Student: What surface does the binder cover on this target, a lipoprotein from Algoriphagus? I have the sequences here.

Target: MNKFCCFLLTSLFALSSCTEAINPDKSDWEEWALTESFCNFCLNPGDVKTYDQTDTTYVYRFKKDSSFVKNIGDYVLSGKFQVEENNDNLFLLLNYDEESVLLSRDNPSNRQLIHTCFSGQEYFSWDSDGRLLGSWGACDGPTLIFEKTSDTQSIFF

Starting binder, a 66-residue minibinder: MSEKERYLEELEEIAEEALEAARERGKEERIRKYVRFVRFIAQRVNLEEIRDLMSFMRRALRRLLR

Predicted complex (target, then binder):
């Protein structure tokens, strides 16, 4: 009688421990942090700056409901995202909410917070290493490169 | 053919030439990443914006392929 009870309790405890790893929806966001930038128009084109992922102040968090939050310095911006396929490539499009657009236009630091060429939307693609490449480098801005810092399941694929 | 379509055609010609030059210089992956973005953005911008984009593209490619 005691052997059967002990075995059942041990099995239940072990199953509980395993199920923690199987239940990934407790956090439904995916985090990406700035790790590199390079300038296409600088005196040394292609110069690469690197950033420590743990100390970066430039981070995106994406959620399953298609919302995102962006931290850049002391600022927080937000909006909605969508993934679109174009010519067999996937692109990530960010549409900022009105409050975020206003903050980017007029903030105490007078810094650009939305890094895009046109129309106030940010665009990303994934490179062959699975990093996100920003679209600002298609014009006079640097190319910004982000790496995933969360270990949650991908919400994009 | 619309005026935007003419710009898109010219953009493709520039992109193809840049990718060829990039192969010769060992820069194909970097130029391919750049061109992928320019193609995507070009489809989504208006006529004035595509003119600006093409100007940026020419300058960026000259520096990247230097």
């Amino acid at each position: 009688m005691n052997k059967f009870c002990c075995f059942l309790l041990t099995s239940l405890f072990a199953l509980s421990s395993c199920t923690e790893a199987i239940n990934p929806d407790k956090s439904d966001w995916e985090e990406w942090a700035l790790t590199e930038s390079f300038c296409n128009f600088c005196l040394n084109p292609g110069d690469v700056k690197t950033y420590d992922q743990t100390d970066t102040t430039y981070v995106y968090r994406f959620k399953k409901d298609s919302s995102f939050v962006k931290n850049i310095g002391d600022y927080v911006l937000s909006g909605k995202f969508q993934v679109e396929e174009n010519n067999d490539n996937l692109f990530l499009l960010l549409n900022y909410d009105e409050e975020s657009v206003l903050l980017s236009r007029d903030n105490p630091s007078n810094r650009q917070l939305i890094h895009t060429c046109f129309s106030g939307q940010e665009y990303f693609s994934w490179d062959s290493d699975g990093r996100l490449l920003g679209s600002w480098g298609a014009c006079d801005g640097p190319t910004l490169i982000f790496e995933k810092t969360s270990d949650t399941q991908s919400i994009f694929f | 053919m619309s005026e935007k379509e003419r710009y898109l055609e010219e953009l493709e010609e520039i992109a193809e030439e840049a990718l060829e030059a990039a192969r010769e210089r060992g820069k194909e992956e970097r130029i391919r990443k750049y061109v992928r973005f320019v193609r995507f953005i070009a489809q989504r911008v208006n006529l004035e914006e595509i003119r600006d984009l093409m100007s940026f593209m020419r300058r960026a490619l000259r520096r990247l392929l230097r």

Tutor: It covers a patch of strands and neighboring loops. Binder helix 2 lies across the target's F91, Y123 and L133, with polar E84 and N86 at the edge. Helix 3 meets the target's loop residues F118, F41 and D140. All structures and binding effects here come from computation, with no measurement behind them.

Student: Taking the starting binder as the baseline, what do F40I and Q43F do?

Tutor: The mutant is inferior by the score. In helix 2, F40 rests against the target's N86, F91, L93 and Y123, while Q43 hydrogen-bonds to N86. Isoleucine lacks the flat ring and phenylalanine lacks the polar amide. Either loss might matter, but the mutant cannot be placed reliably enough to tell.

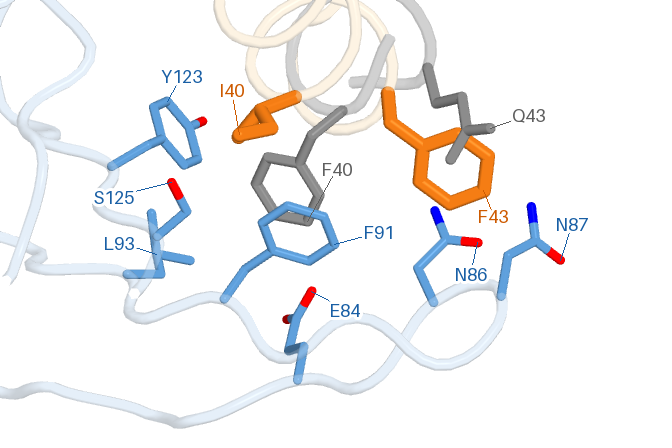
F40I and Q43F near target N86, F91 and Y123, with old side chains gray, new ones orange and target residues blue. In every panel, a dashed line is a polar contact in that particular model; the text follows the consensus of the predictions, so the two can differ.

Student: What about F37Y with E49M?

Tutor: The predicted effect is strongly negative. Binder F37 nestles among target residues 123 to 125 and 133 to 135, and E49, in helix 3, touches the target's F118. The new binding arrangement is uncertain, though an added hydroxyl could be hard to accommodate in F37's close surroundings.

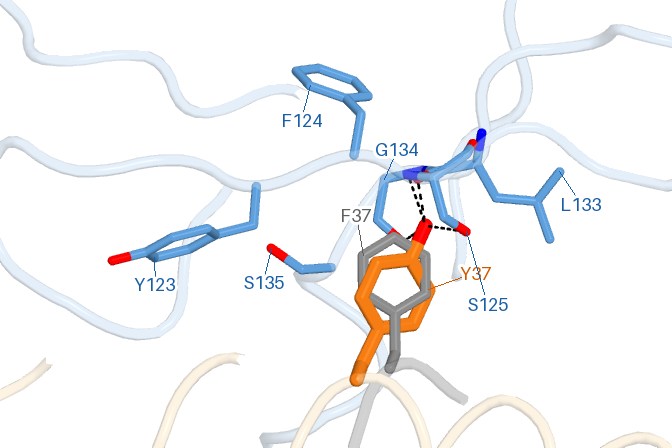
F37Y beside target Y123, S125 and L133.

Student: And F40M with R63K?

Tutor: This mutant is inferior by the score, with no dependable model of its contacts. Methionine replaces the ring next to the target's F91 and Y123. In helix 3, R63 hydrogen-bonds to the backbone of target F41 and C42; lysine keeps the charge but may not reproduce those bonds.

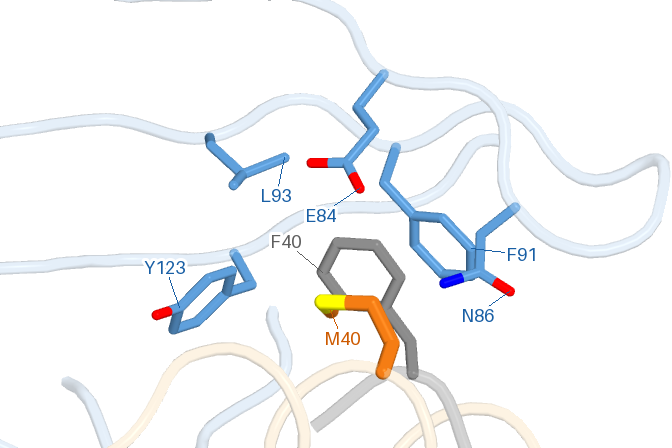
F40M beside target F91, L93 and Y123.

Student: Suppose we combine Q43R, E49L and R63T.

Tutor: By the score, that is far inferior. The mutations alter the binder's contacts with target N86, F118 and the F41–C42 backbone all at once. Threonine is probably too short to stand in for R63, but the mutant's position is unresolved and no single cause emerges.

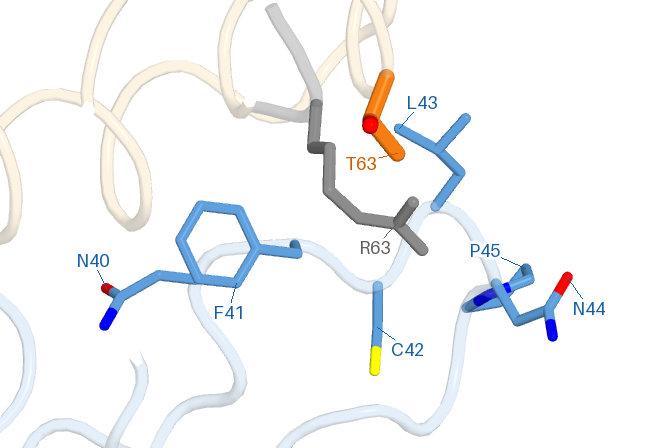
R63T near target F41 and C42.

Student: How do E49Q, L53F and R63M fare?

Tutor: They have a large negative predicted effect. Binder E49 and L53 both lean on the target's F118, where a bulkier phenylalanine might crowd, and methionine cannot donate R63's hydrogen bonds. These remain guesses, since the new complex is modelled unreliably.

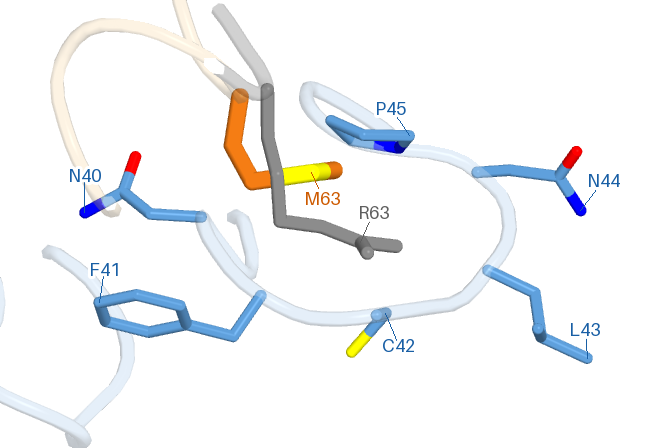
R63M near target F41 and C42, with the mutant laid onto the earlier design's pose.

Student: What happens with F40H and I41M?

Tutor: The mutant is superior by the score and becomes the baseline. Binder H40 keeps a ring against the target's F91 and Y123 and adds hydrogen bonds to E84 and N86. Binder M41 stays on target Y123 and trades F118 for C117. Elsewhere, binder R63 gains a salt bridge to target D140 and loses its bond to C42. Histidine plausibly suits this border between aromatic and polar surface, though M41 may contribute too.

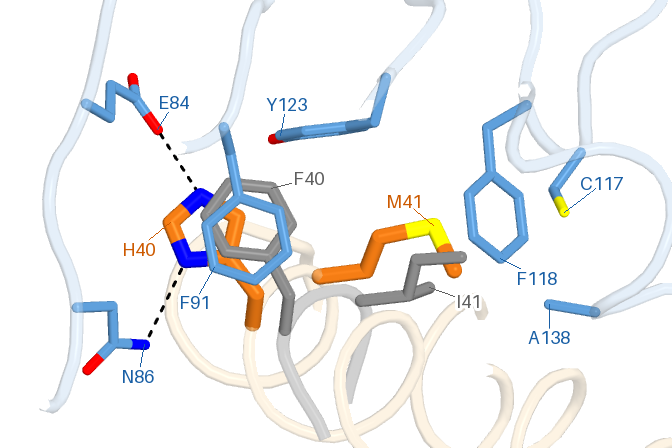
F40H and I41M among target E84, N86, F91, C117 and Y123.

Student: From there, what about I31L, R63V and L64M?

Tutor: The predicted effect is sharply negative. All three original side chains touch the target's F41, and R63 also pairs with target D140. Valine cannot form that salt bridge, which may be part of the cost, although the mutant has no trustworthy placement.

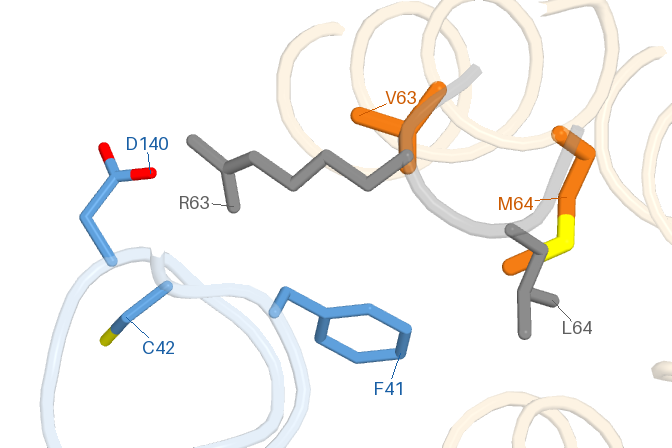
R63V and L64M near target F41, C42 and D140.

Student: And Q43E with E49Q?

Tutor: Their predicted effect is positive, so both join the baseline. Binder Q43 has no lasting contact by this stage, whereas E43 hydrogen-bonds to the target's N86. Q49 stays on target F118, and binder F56 regains contact with target D140. A neutral amide may sit more comfortably by a ring than a carboxylate, but E49Q also appears in a far inferior mutant, so it guarantees nothing.

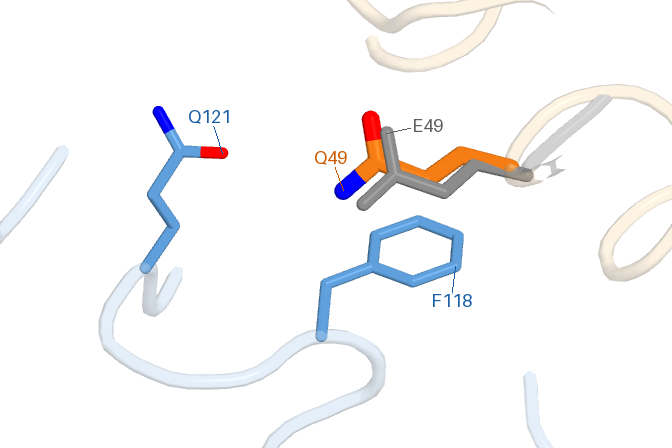
E49Q beside target F118 and Q121.

Student: What comes of I31M, R36M and R62E?

Tutor: A mutant far superior by the score, and a new baseline. In helix 2, M31 touches the target's F41 as isoleucine does, and M36 keeps arginine's contacts with target N89 and F91. Binder R30 now reaches target F41 too, while position 62 stays off the target. Uncharged methionine may suit F91's nonpolar face, but the contacts change too little to explain so large a gain.

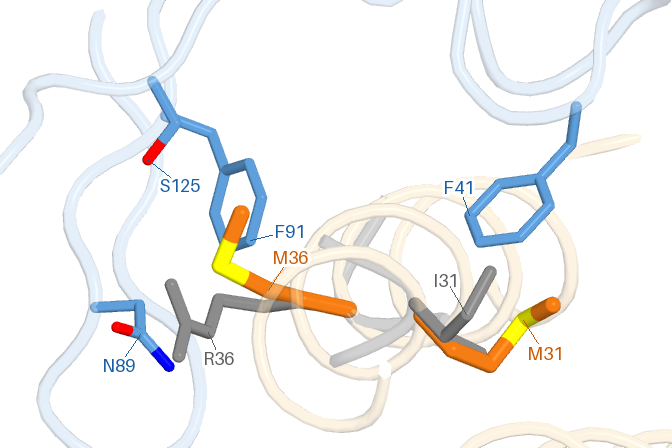
R36M and I31M near target F41, N89 and F91.

Student: Next I have K33I, Y34S and N46E.

Tutor: The predicted effect is positive, and all three carry forward. Binder I33 replaces a charged side chain against the target's L133, a sensible hydrophobic match. S34 gives up tyrosine's contact with target F41, still touches A138, and hydrogen-bonds to the backbone of G137 instead of A138. Binder loop position 46 has no regular partner either way. The credit cannot be divided.

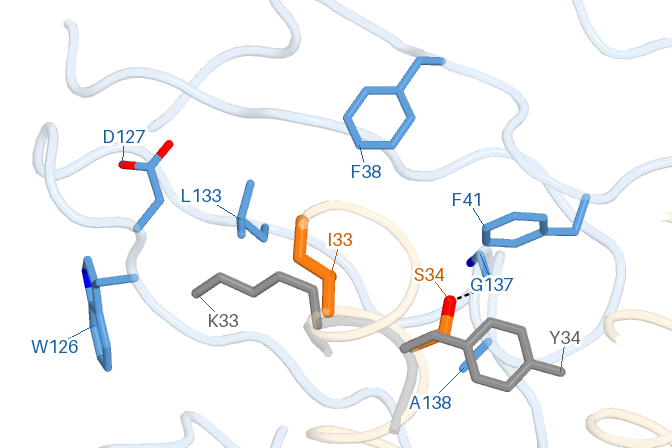
Y34S and K33I near target L133, G137 and A138.

Student: What do S34K and L64A do?

Tutor: By the score the mutant is about level, so the baseline stands. Binder K34 keeps the bond to the target's G137 backbone and adds one to F41's, while A64 still touches target F41. Binder F56 loses target D140. The extra hydrogen bonding brings no net predicted benefit.

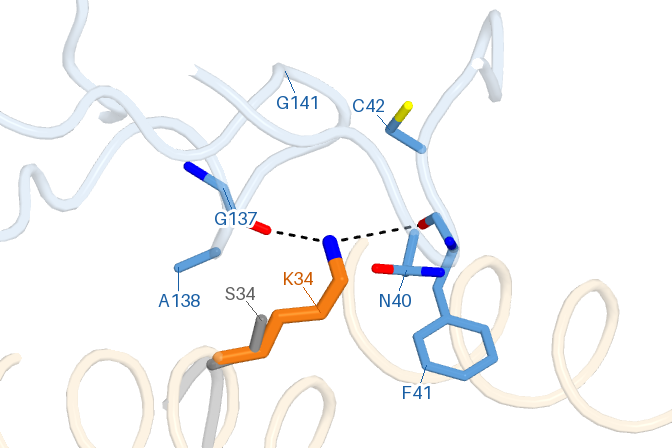
S34K near target F41, G137 and A138.

Student: How about I33M and E43V?

Tutor: That pair is far inferior by the score. Binder M33 keeps target L133 and adds F38. E43 only grazes target N86 in this baseline, and valine makes no consistent contact. Binder S34 also loses its bond to target G137. Valine's weaker preference for helices might contribute, but these modest contact changes hardly account for the drop.

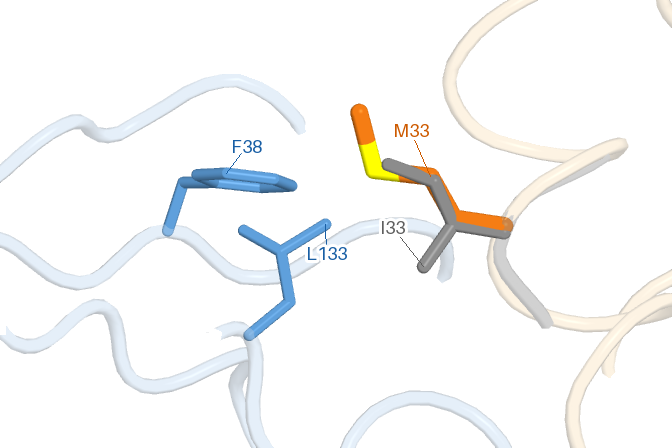
I33M beside target F38 and L133.

Student: And E9A with E17A?

Tutor: The predicted effect is neutral, and neither is kept. Both sit in binder helix 1, without sustained target contact before or after, so their charges seem to matter little here.

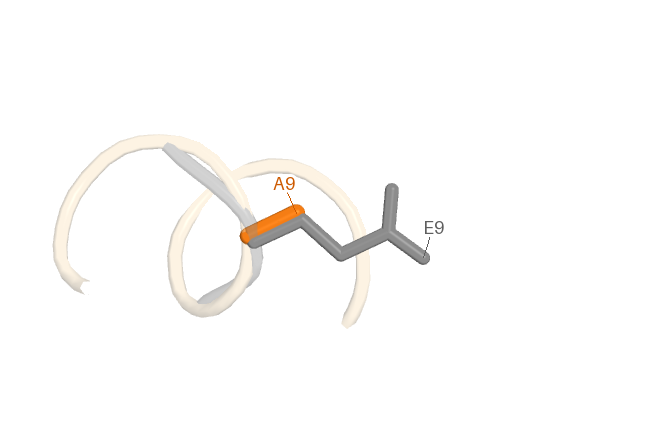
E9A, with no target residue close enough to be drawn.

Student: What about Q49R and A60D?

Tutor: They leave the score essentially unchanged. Binder R49 stays on the target's F118 and adds a hydrogen bond to Q121. D60 still touches target F41 but brings a negative charge close to target D140. A gain and a repulsion may cancel, or both may be minor.

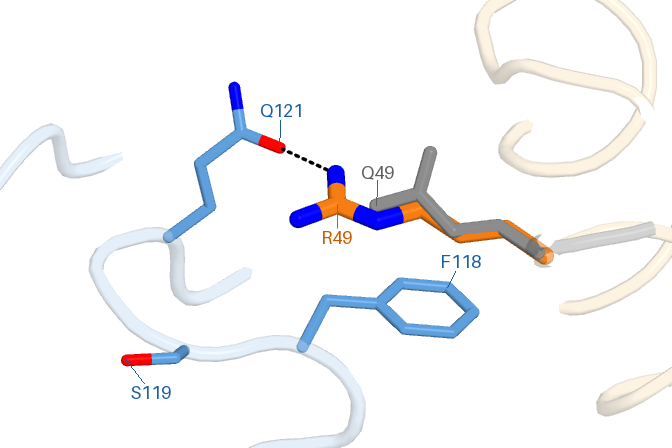
Q49R beside target F118 and Q121.

Student: Does R30E with F56S change anything?

Tutor: The predicted effect is close to nil. Despite the reversed charge, binder E30 keeps target F38 and the hydrogen bond to target N40, and also touches F41. S56 stays by target C139 and hydrogen-bonds to D140 where the ring merely rests against it. Binder D52 loses target F118. Both positions appear accommodating, but the baseline stays.

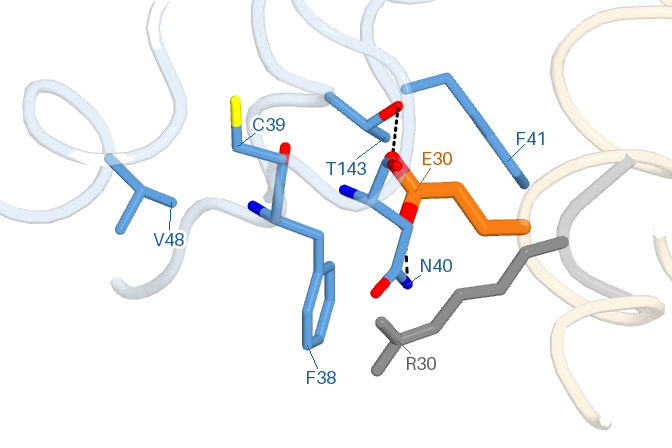
R30E near target F38, N40 and F41.

Student: Suppose S34K and L64A come with Y7L.

Tutor: Then the mutant is inferior by the score. Binder K34 keeps the bond to target G137, though without the earlier one to F41, and A64 still touches target F41. That pair alone is neutral, which points to Y7L. Position 7, in helix 1, makes no persistent target contact, so tyrosine may instead support the binder's fold.

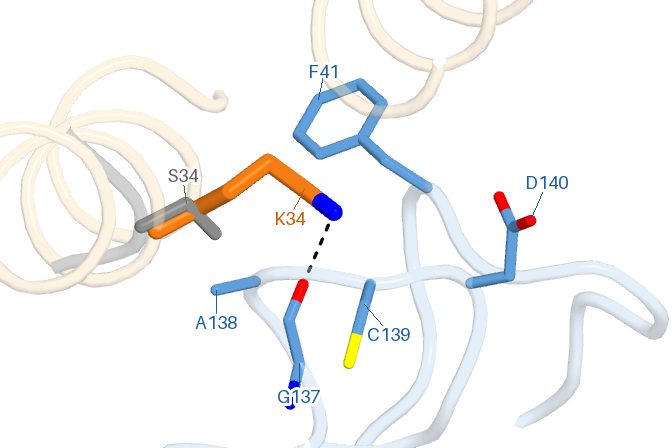
S34K near target G137 and A138.

Student: What about F56S with A60I?

Tutor: Neither superior nor inferior by the score, so nothing carries forward. Binder S56 keeps target C139 but loses D140, and I60 touches target F41 as alanine does. Elsewhere, binder M41, D52 and R63 lose contact with target C117, F118 and F41 respectively. Again, position 56 seems able to do without its ring.

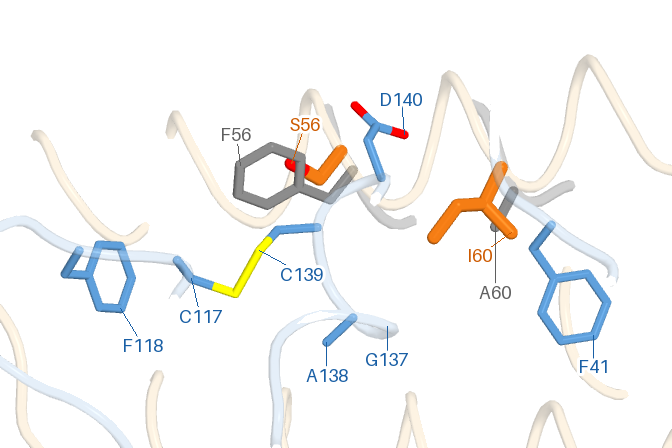
F56S and A60I near target F41, C139 and D140.

Student: And R30Y, M36R and F37Y together?

Tutor: Their predicted effect is heavily negative. Binder Y37 hydrogen-bonds to target S125 and the L133 backbone, but loses phenylalanine's contacts with F91, Y123 and F124. R36 leaves target F91 and only brushes the surface, while Y30 keeps target F38 and reaches V48. Binder H40 also loses its bond to target E84. The new polar contacts probably fail to repay the lost aromatic packing, though the three mutations cannot be separated.

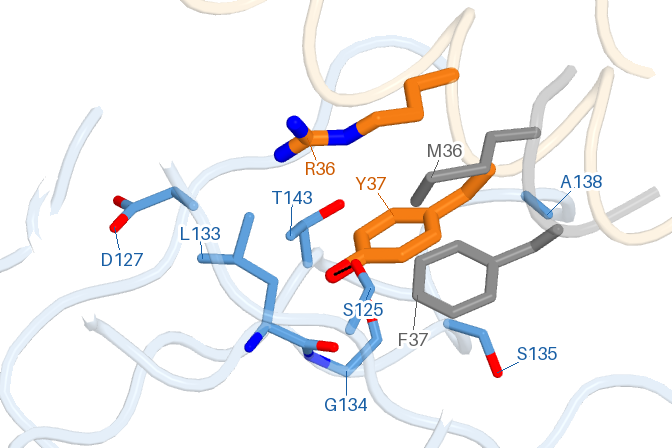
F37Y and M36R near target S125, L133 and S135.

Student: Which design comes out best overall?

Tutor: The one combining I31M, K33I, Y34S, R36M, F40H, I41M, Q43E, N46E, E49Q and R62E. It is far superior to the start by the score, and its interface is predicted with confidence.

Its sequence is: MSEKERYLEELEEIAEEALEAARERGKEERMRISVMFVRHMAERVELEQIRDLMSFMRRALERLLR

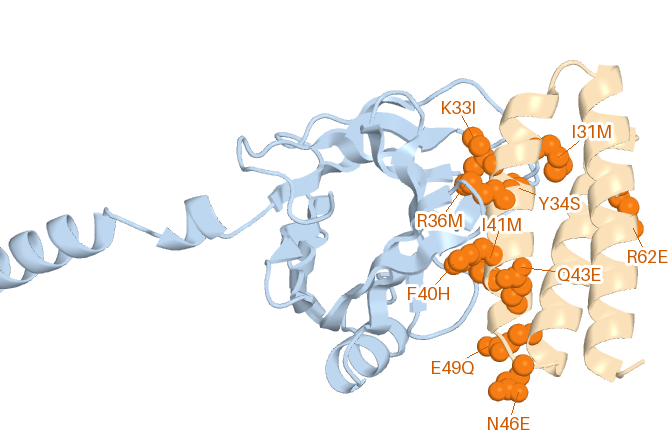
The whole final complex, with the target pale blue, the binder pale orange and side chains that differ from the start as orange spheres.

Student: So what does this target want from a binder?

Tutor: The predictions favor a hydrophobic center on helix 2: binder F37 against the target's F91, Y123 and adjoining strand residues, flanked by uncharged I33, M36 and M41. At the polar edge, they favor a ring that can hydrogen-bond, H40, facing target E84 and N86, with binder R44 pairing with E84.

Binder V45, Q49, D52 and L53 cover the target's F118, while nonpolar M31, A60 and L64 cover its F41. The predictions also favor keeping binder R63, which bonds to the target's F41 backbone and joins R59 in pairing with target D140. Binder positions 30, 34, 56 and 60 appear more tolerant.

They disfavor mutants that put tyrosine at binder position 37, put isoleucine or methionine at 40, replace R63, combine I33M with E43V, or add Y7L. Most of these mutations come only in groups, so each individual preference remains an inference.